Scientist: The target is a helix-turn-helix transcriptional regulator from Actinomycetes.

Target sequence: MADEEAPWTVVEVARRLGVTEATVRSYRWRGVLPPASYIGRTPVWDPSIIEEWIRSRPGRGAGGGPKRRG

Starting nanobody sequence: QVQLQESGGGLVQAGGSLRLSCTTSGLTSSFYLVSWFRQAPGEEREFVGAIDLRTDETDYADSVKGRFTISRDNAKNTFYLQMNSLKTEDTAVYYCAATERGRGGYLPNKYYWGQGTQVTVSS

Co-folded model of the target and the binder:
């Protein structure tokens, strides 16, 4: 049984990243994470998008706030 | 191209109120957040709050929750930061920023910043 398309809430994202749920919420609102989708009012993420995001991050494990561009 | 310009900063007494504006242009459908940050001299940039462009949901740093409110006027392409019950520790340069989703939905997001506006709260 593998529900590979089941969306992740903050709980699952936190577990996958090894951080607290508060940190995941901070990442969301600081623009660090990919944009959420919603089930009702609950933010959710596609697990495959999160996995690709992890693979694509410079320096892995170093979360961060938005960075200046330009 | 994307541009953001803050305005409305100034000098205000503690306990007072001030409204900052962030006028934007070029925000495509790939943008999903507009945020406010602040930076006091000698300190790191601090998140203040954000608005989700799809839902208008907002969130705030604990230090400003209940005192600051973010809103938008789509007809004017402008976002506001209403700051009430100001304290001297709110003194900082305030920046607005817009966040564009990274390519493919998973690549690092892109951030576009305004130039900042000074807010000084006197006791």
């Amino acid at each position: 049984m593998a529900d590979e398309e089941a969306p992740w809430t903050v709980v699952e994202v936190a577990r996958r990243l090894g951080v607290t749920e508060a940190t995941v919420r901070s990442y969301r609102w600081r623009g660090v994470l990919p944009p959420a989708s919603y089930i009702g009012r609950t933010p959710v993420w596609d697990p495959s998008i999160i996995e690709e995001w992890i693979r694509s991050r410079p320096g892995r494990g170093a979360g961060g706030g938005p960075k200046r561009r330009g | 191209q994307v541009q953001l310009q803050e305005s409305g900063g100034g000098l205000v007494q503690a306990g007072g109120s001030l409204r900052l504006s962030c006028t934007t242009s070029g925000l495509t459908s790939s943008f999903y957040l507009v945020s406010w940050f602040r930076q006091a001299p000698g300190e790191e940039r601090e998140f203040v709050g954000a608005i989700d462009l799809r839902t208008d949901e907002t969130d705030y740093a604990d230090s400003v929750k209940g005192r600051f409110t973010i809103s938008r006027d789509n007809a004017k392409n402008t976002f506001y930061l209403q700051m009430n019950s100001l304290k001297t520790e709110d003194t900082a340069v305030y920046y607005c920023a817009a966040t564009e989703r990274g390519r493919g939905g998973y690549l690092p997001n892109k951030y576009y910043w305004g130039q900042g506006t000074q807010v000084t709260v006197s006791s």

All structures and changes in binding here are computed, not measured.

The first step edits the binder's Leu33, which rests on target Trp29; Gly104, which grazes target Ile49; and Tyr111, which hydrogen-bonds to the target backbone at Gly31 and Val32. Does Leu33Gly+Gly104Thr+Tyr111Trp improve binding?

Colleague: No, it is a large predicted regression, with no reliable pose. Losing the leucine's packing or the tyrosine's hydroxyl could be responsible, but the edits cannot be separated.

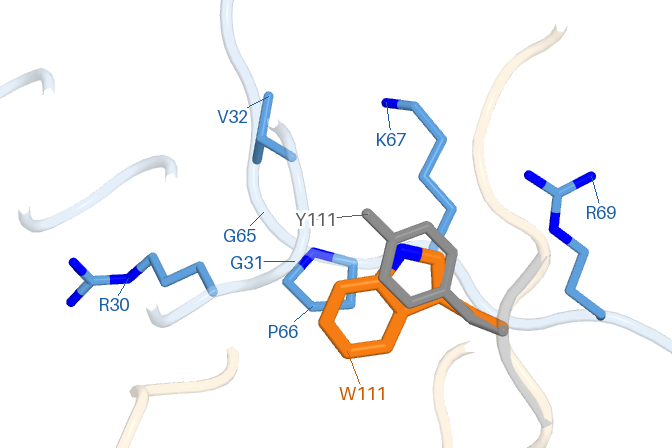
Tyr111Trp is overlaid on the template's pose near target Gly31, Val32 and Pro66, with the old side chain gray, the new one orange and target residues blue. In every panel, a dashed line is a polar contact in that particular model; only those that persist from model to model count as bonds in the text.

Scientist: In CDR2, Glu57 forms a salt bridge with target Arg28 and lies against target Trp29. Should Glu57Asn go into affinity maturation?

Colleague: No; it is predicted to undermine binding severely. The binder's placement becomes uncertain, plausibly because neutral asparagine cannot pair charges with arginine.

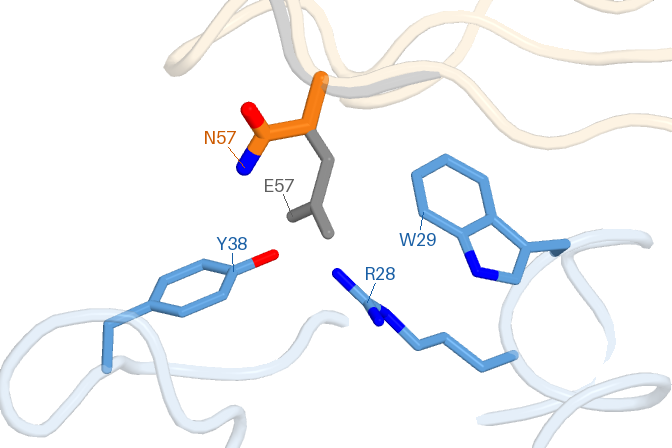
Glu57Asn is overlaid on the template's pose beside target Arg28, Trp29 and Tyr38.

Scientist: Gly105 in CDR3 only brushes target Pro34 and Ile49. I'm worried Gly105Ala might wreck binding. Should I be?

Colleague: Yes, binding is predicted to worsen. No dependable pose emerges, and such faint contacts explain little. The loop may need glycine's backbone freedom.

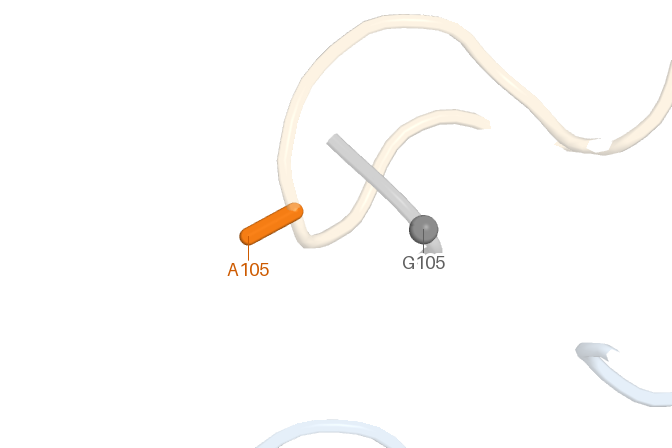
Gly105Ala is shown with no target residue close enough to draw.

Scientist: The binder's Asp52 touches target Trp29 and hydrogen-bonds to target Tyr38, while its Asn109 bonds to the target backbone at Gly31 and Leu33. Is Asp52Tyr+Gly105Tyr+Asn109Gln, which also replaces that glycine, an upgrade or a downgrade?

Colleague: A steep predicted downgrade, without a trustworthy complex. Every replacement is larger, so crowding or displaced hydrogen bonds may contribute.

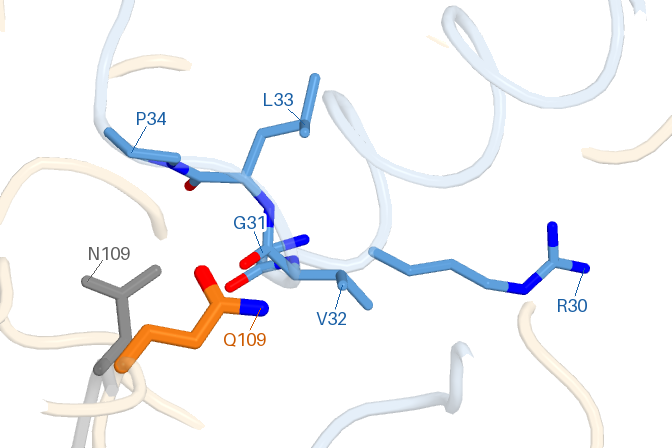
Asn109Gln is overlaid on the template's pose along target Arg30 through Pro34.

Scientist: The binder's Leu33 and Ala50 sit against target Trp29, and its Ser35 just reaches that ring. Compared with the template, does Leu33Gly+Ser35Glu+Ala50Phe bind better?

Colleague: No, predicted binding declines sharply, and the pose is unresolved. Removing a side chain while adding charge and bulk probably spoils the tryptophan's pocket.

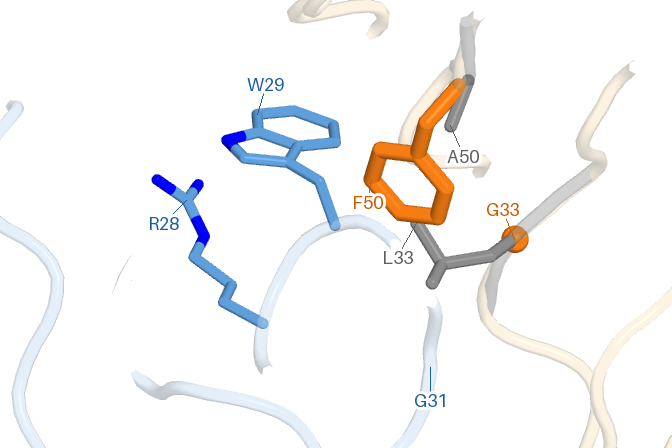
Ala50Phe and Leu33Gly are overlaid on the template's pose near target Arg28, Trp29 and Gly31.

Scientist: Arg54 in CDR2 hydrogen-bonds to the backbone of target Ala36. How would Arg54Ser change engagement?

Colleague: It strengthens predicted engagement and becomes the template. Serine makes no lasting target contact, so the contacts do not explain the gain. Perhaps holding a long, charged side chain there costs more than its bond returns.

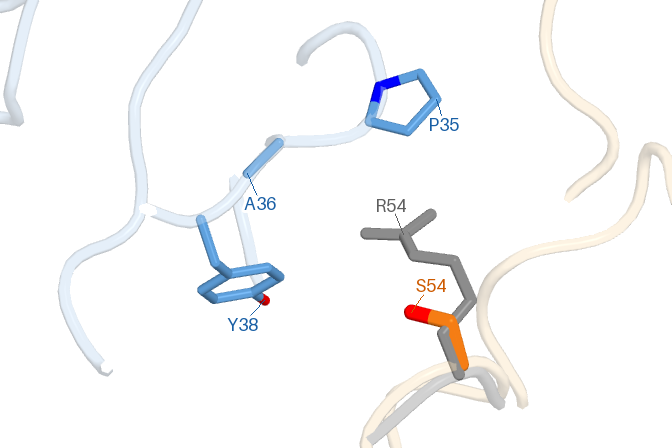
Arg54Ser is shown near target Pro35, Ala36 and Tyr38.

Scientist: Tyr32 in CDR1 leans on target Pro35 and hydrogen-bonds to the target backbone at Gly31 and Leu33. Is Tyr32Phe an improvement?

Colleague: No, a large regression is predicted, with no clear binding arrangement. Phenylalanine keeps the ring but lacks the hydroxyl, whose bonds this particular template may depend on.

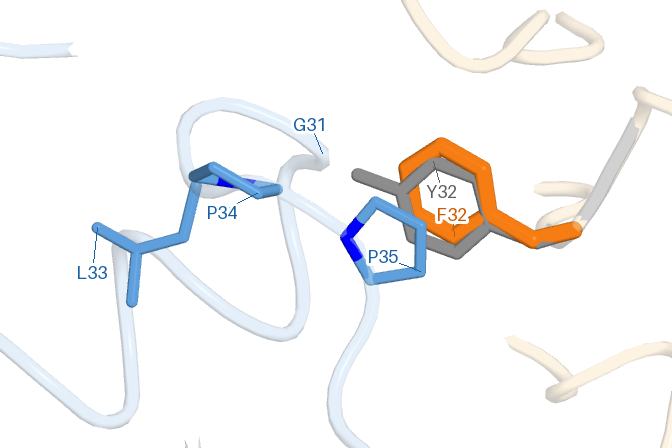
Tyr32Phe is overlaid on the template's pose beside target Gly31, Leu33, Pro34 and Pro35.

Scientist: Asp52 in CDR2 still contacts target Trp29 and bonds to target Tyr38. Should Asp52Val go into affinity maturation?

Colleague: No; it is expected to weaken binding greatly, and the binder cannot be placed reliably. Valine's side chain cannot accept a hydrogen bond from tyrosine, which likely matters here.

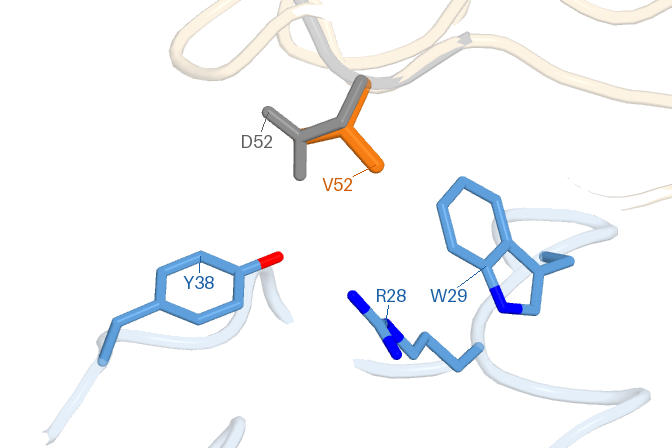
Asp52Val is overlaid on the template's pose near target Arg28, Trp29 and Tyr38.

Scientist: Pro108 in CDR3 skims target Ser56 and Arg57. Should I worry about Pro108Gly?

Colleague: Yes, binding is predicted to worsen greatly, leaving the pose in doubt. Those light contacts hardly account for that. Proline restricts the backbone, so it may hold the loop in shape.

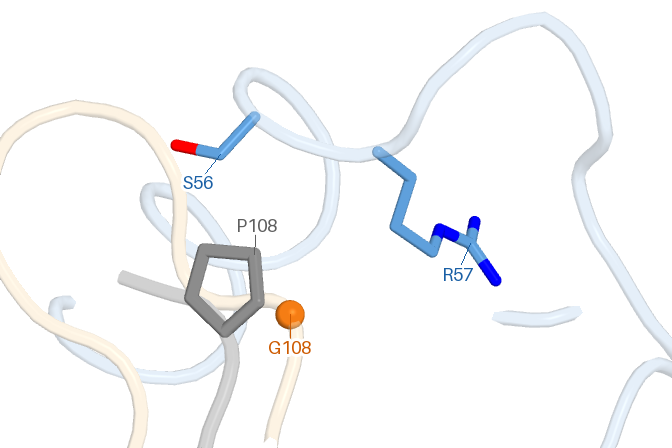
Pro108Gly is shown beside target Ser56 and Arg57.

Scientist: Leu33 in CDR1 presses against target Trp29. Is Leu33Gln an upgrade or a downgrade?

Colleague: A predicted downgrade. Glutamine still touches Trp29 and adds a hydrogen bond to its backbone. Meanwhile, binder Tyr111 gains contact with target Gly65 but loses its bond to target Val32. The new bond may not repay that loss and the cost of taking a polar amide out of water.

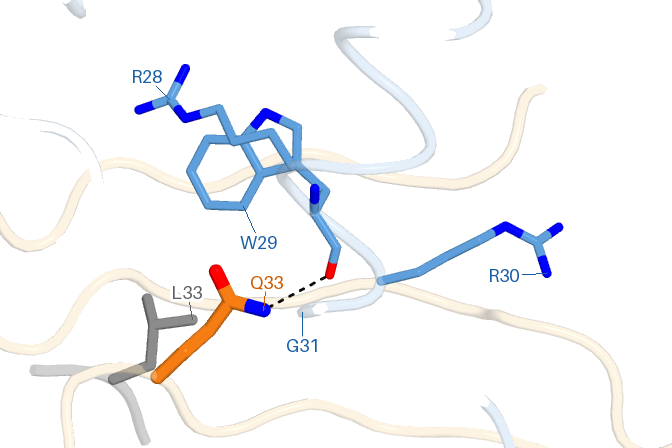
Leu33Gln is shown with target Arg28, Trp29, Arg30 and Gly31.

Scientist: Binder Glu57 pairs with target Arg28 and touches target Trp29, while binder Gly105 and Pro108 make only glancing contacts. Does Glu57Trp+Gly105Val+Pro108Val improve on the template?

Colleague: No, modelled binding falls steeply, with no convincing pose. The lost charge, a distorted CDR3 or both could explain it.

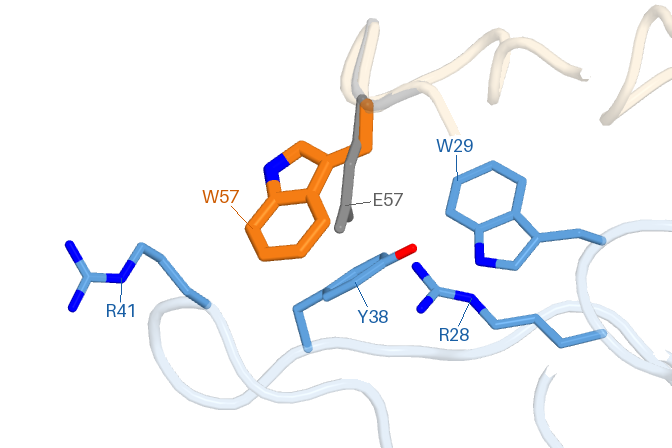
Glu57Trp is overlaid on the template's pose among target Arg28, Trp29, Tyr38 and Arg41.

Scientist: Binder Tyr106 lies against target Glu52 and Trp53, and its backbone bonds to target Ser56. Binder Leu33 and Asp52 flank target Trp29. How would Leu33Val+Asp52Lys+Tyr106Met change engagement?

Colleague: It greatly weakens predicted engagement, and the new contacts are uncertain. Lysine reverses a charge near target arginines, though altered packing from the other edits could also hurt.

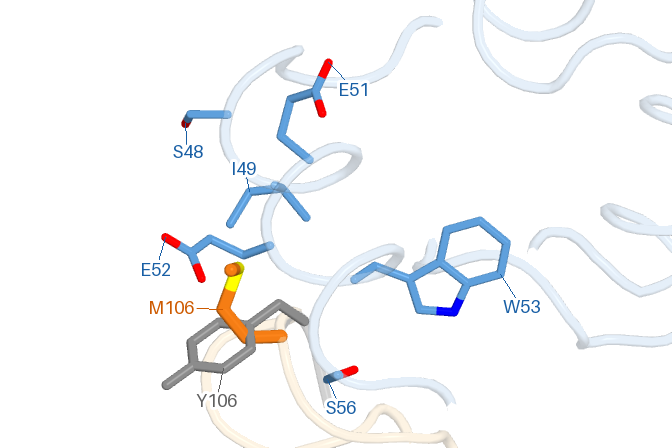
Tyr106Met is overlaid on the template's pose near target Ile49, Glu52, Trp53 and Ser56.

Scientist: Thr55 in CDR2 rests on target Tyr38. Does Thr55Ile represent an improvement?

Colleague: Yes, a predicted improvement, and it joins Arg54Ser in the template. Isoleucine keeps the contact, probably offering the aromatic ring a better nonpolar surface. Elsewhere, binder Arg45 now touches target Lys67, and binder Tyr111 touches target Gly65.

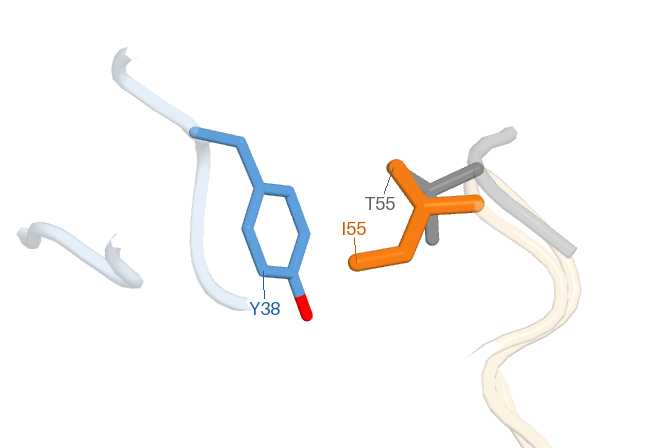
Thr55Ile is shown beside target Tyr38.

Scientist: Binder Asp52 now nestles against target Trp29 and Tyr38, still hydrogen-bonding to the latter. Should Asp52Leu go into affinity maturation?

Colleague: No; predicted binding suffers badly, and no credible pose remains. Leucine branches like aspartate but is nonpolar. As with valine, packing alone seems unable to replace the carboxylate.

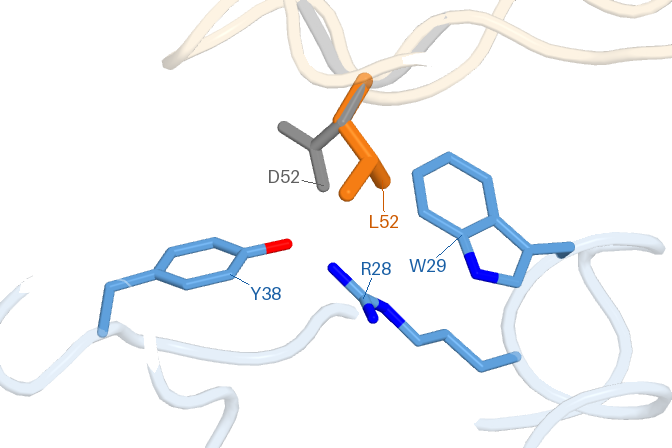
Asp52Leu is overlaid on the template's pose beside target Arg28, Trp29 and Tyr38.

Scientist: Tyr111 in CDR3 now bonds to the target backbone at Gly31, Val32 and Gly64, and lies along target Gly31 and Gly64 through Pro66. Should I worry that Tyr111Leu might wreck binding?

Colleague: Yes, binding is predicted to worsen. Leucine only grazes target Arg30 and Gly31. Binder Phe37 and Trp113 also lose target Pro66, and binder Arg45 loses target Lys67. The likely problem is that leucine's side chain offers no hydrogen bond to the target backbone.

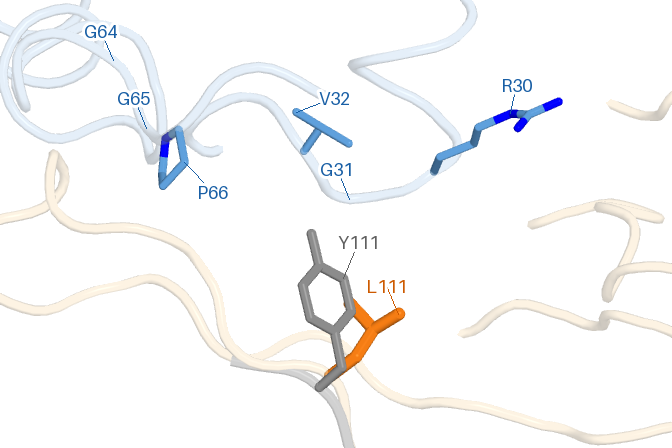
Tyr111Leu is shown with target Arg30 through Val32 and Gly64 through Pro66.

Scientist: Binder Tyr32 covers target Pro35 and bonds to the backbone of target Leu33. Binder Leu107 brushes target Ser56, and binder Asn109 bonds to target Gly31 and Leu33. Is Tyr32His+Leu107Tyr+Asn109His an upgrade or a downgrade?

Colleague: A large predicted downgrade, with no settled placement. The histidines may miss the geometry of those backbone bonds, but no single edit can be blamed.

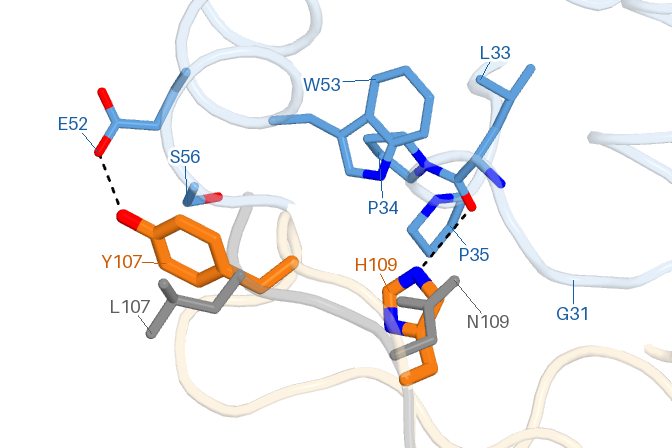
Asn109His and Leu107Tyr are overlaid on the template's pose near target Gly31, Leu33, Trp53 and Ser56.

Scientist: Binder Glu57 now forms its salt bridge with target Arg41, while binder Tyr32 and Tyr111 keep the backbone bonds and packing just described. Does Tyr32Phe+Glu57Asp+Tyr111Arg bind better than the template?

Colleague: Yes, predicted binding improves, and all three edits enter the template. Phe32 stays on target Pro35 without the hydrogen bond. Asp57 keeps the Arg41 bridge and touches target Trp29. Arg111 bonds to the backbone of target Arg30, while the framework contacts with target Pro66 and Lys67 disappear.

Tyr32Phe alone fares badly in the earlier template, so its effect seems to depend on its surroundings, whether the accompanying edits or Ile55. The credit belongs to the combination.

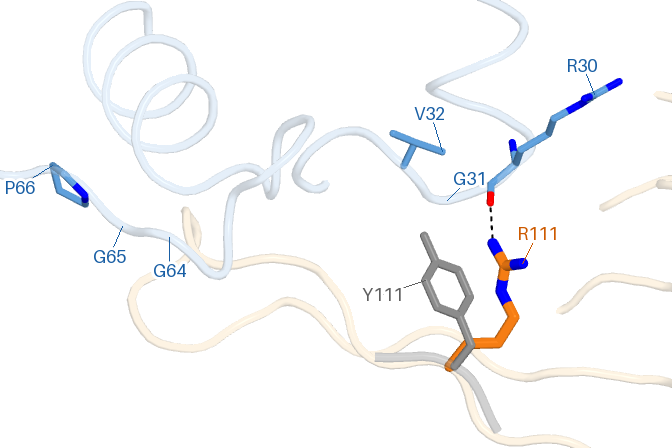
Tyr111Arg is shown with target Arg30 through Val32 and Gly64 through Pro66.

Scientist: Which design is best overall?

Colleague: Tyr32Phe+Arg54Ser+Thr55Ile+Glu57Asp+Tyr111Arg, which has a confidently modelled interface and far better predicted binding than the start.

Its sequence is: QVQLQESGGGLVQAGGSLRLSCTTSGLTSSFFLVSWFRQAPGEEREFVGAIDLSIDDTDYADSVKGRFTISRDNAKNTFYLQMNSLKTEDTAVYYCAATERGRGGYLPNKRYWGQGTQVTVSS

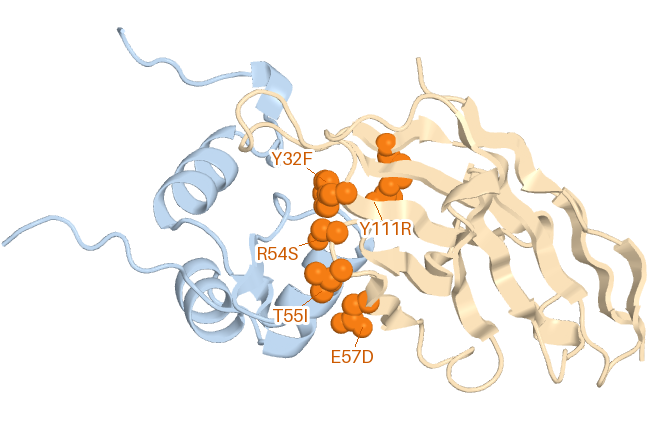
The whole final complex shows the target in pale blue and the binder in pale orange, with side chains that differ from the start as orange spheres.

Scientist: What does this target want from a binder?

Colleague: The predictions favor a pocket around target Trp29, formed by the binder's Leu33, Phe47, Ala50, Asp52, Asp57 and Asp59. Target Tyr38 suits a hydrogen bond from binder Asp52 and nonpolar contact from binder Ile55. At binder position 57 they favor an acid to meet a target arginine, and at 54 serine over arginine.

They also favor hydrogen bonds to the target backbone between Arg30 and Leu33, supplied by binder Asn109 and Arg111. Binder Phe32 and Arg101 cover target Pro35, and binder Tyr106 rests on the target helix at Glu52 and Trp53.

On the binder, they argue against a nonpolar residue at 52, a neutral one at 57, glutamine at 33 and leucine at 111. Dropping the hydroxyl at 32 is tolerated only alongside other edits. Gly105 and Pro108 are best kept despite their scant contact, probably because they shape CDR3.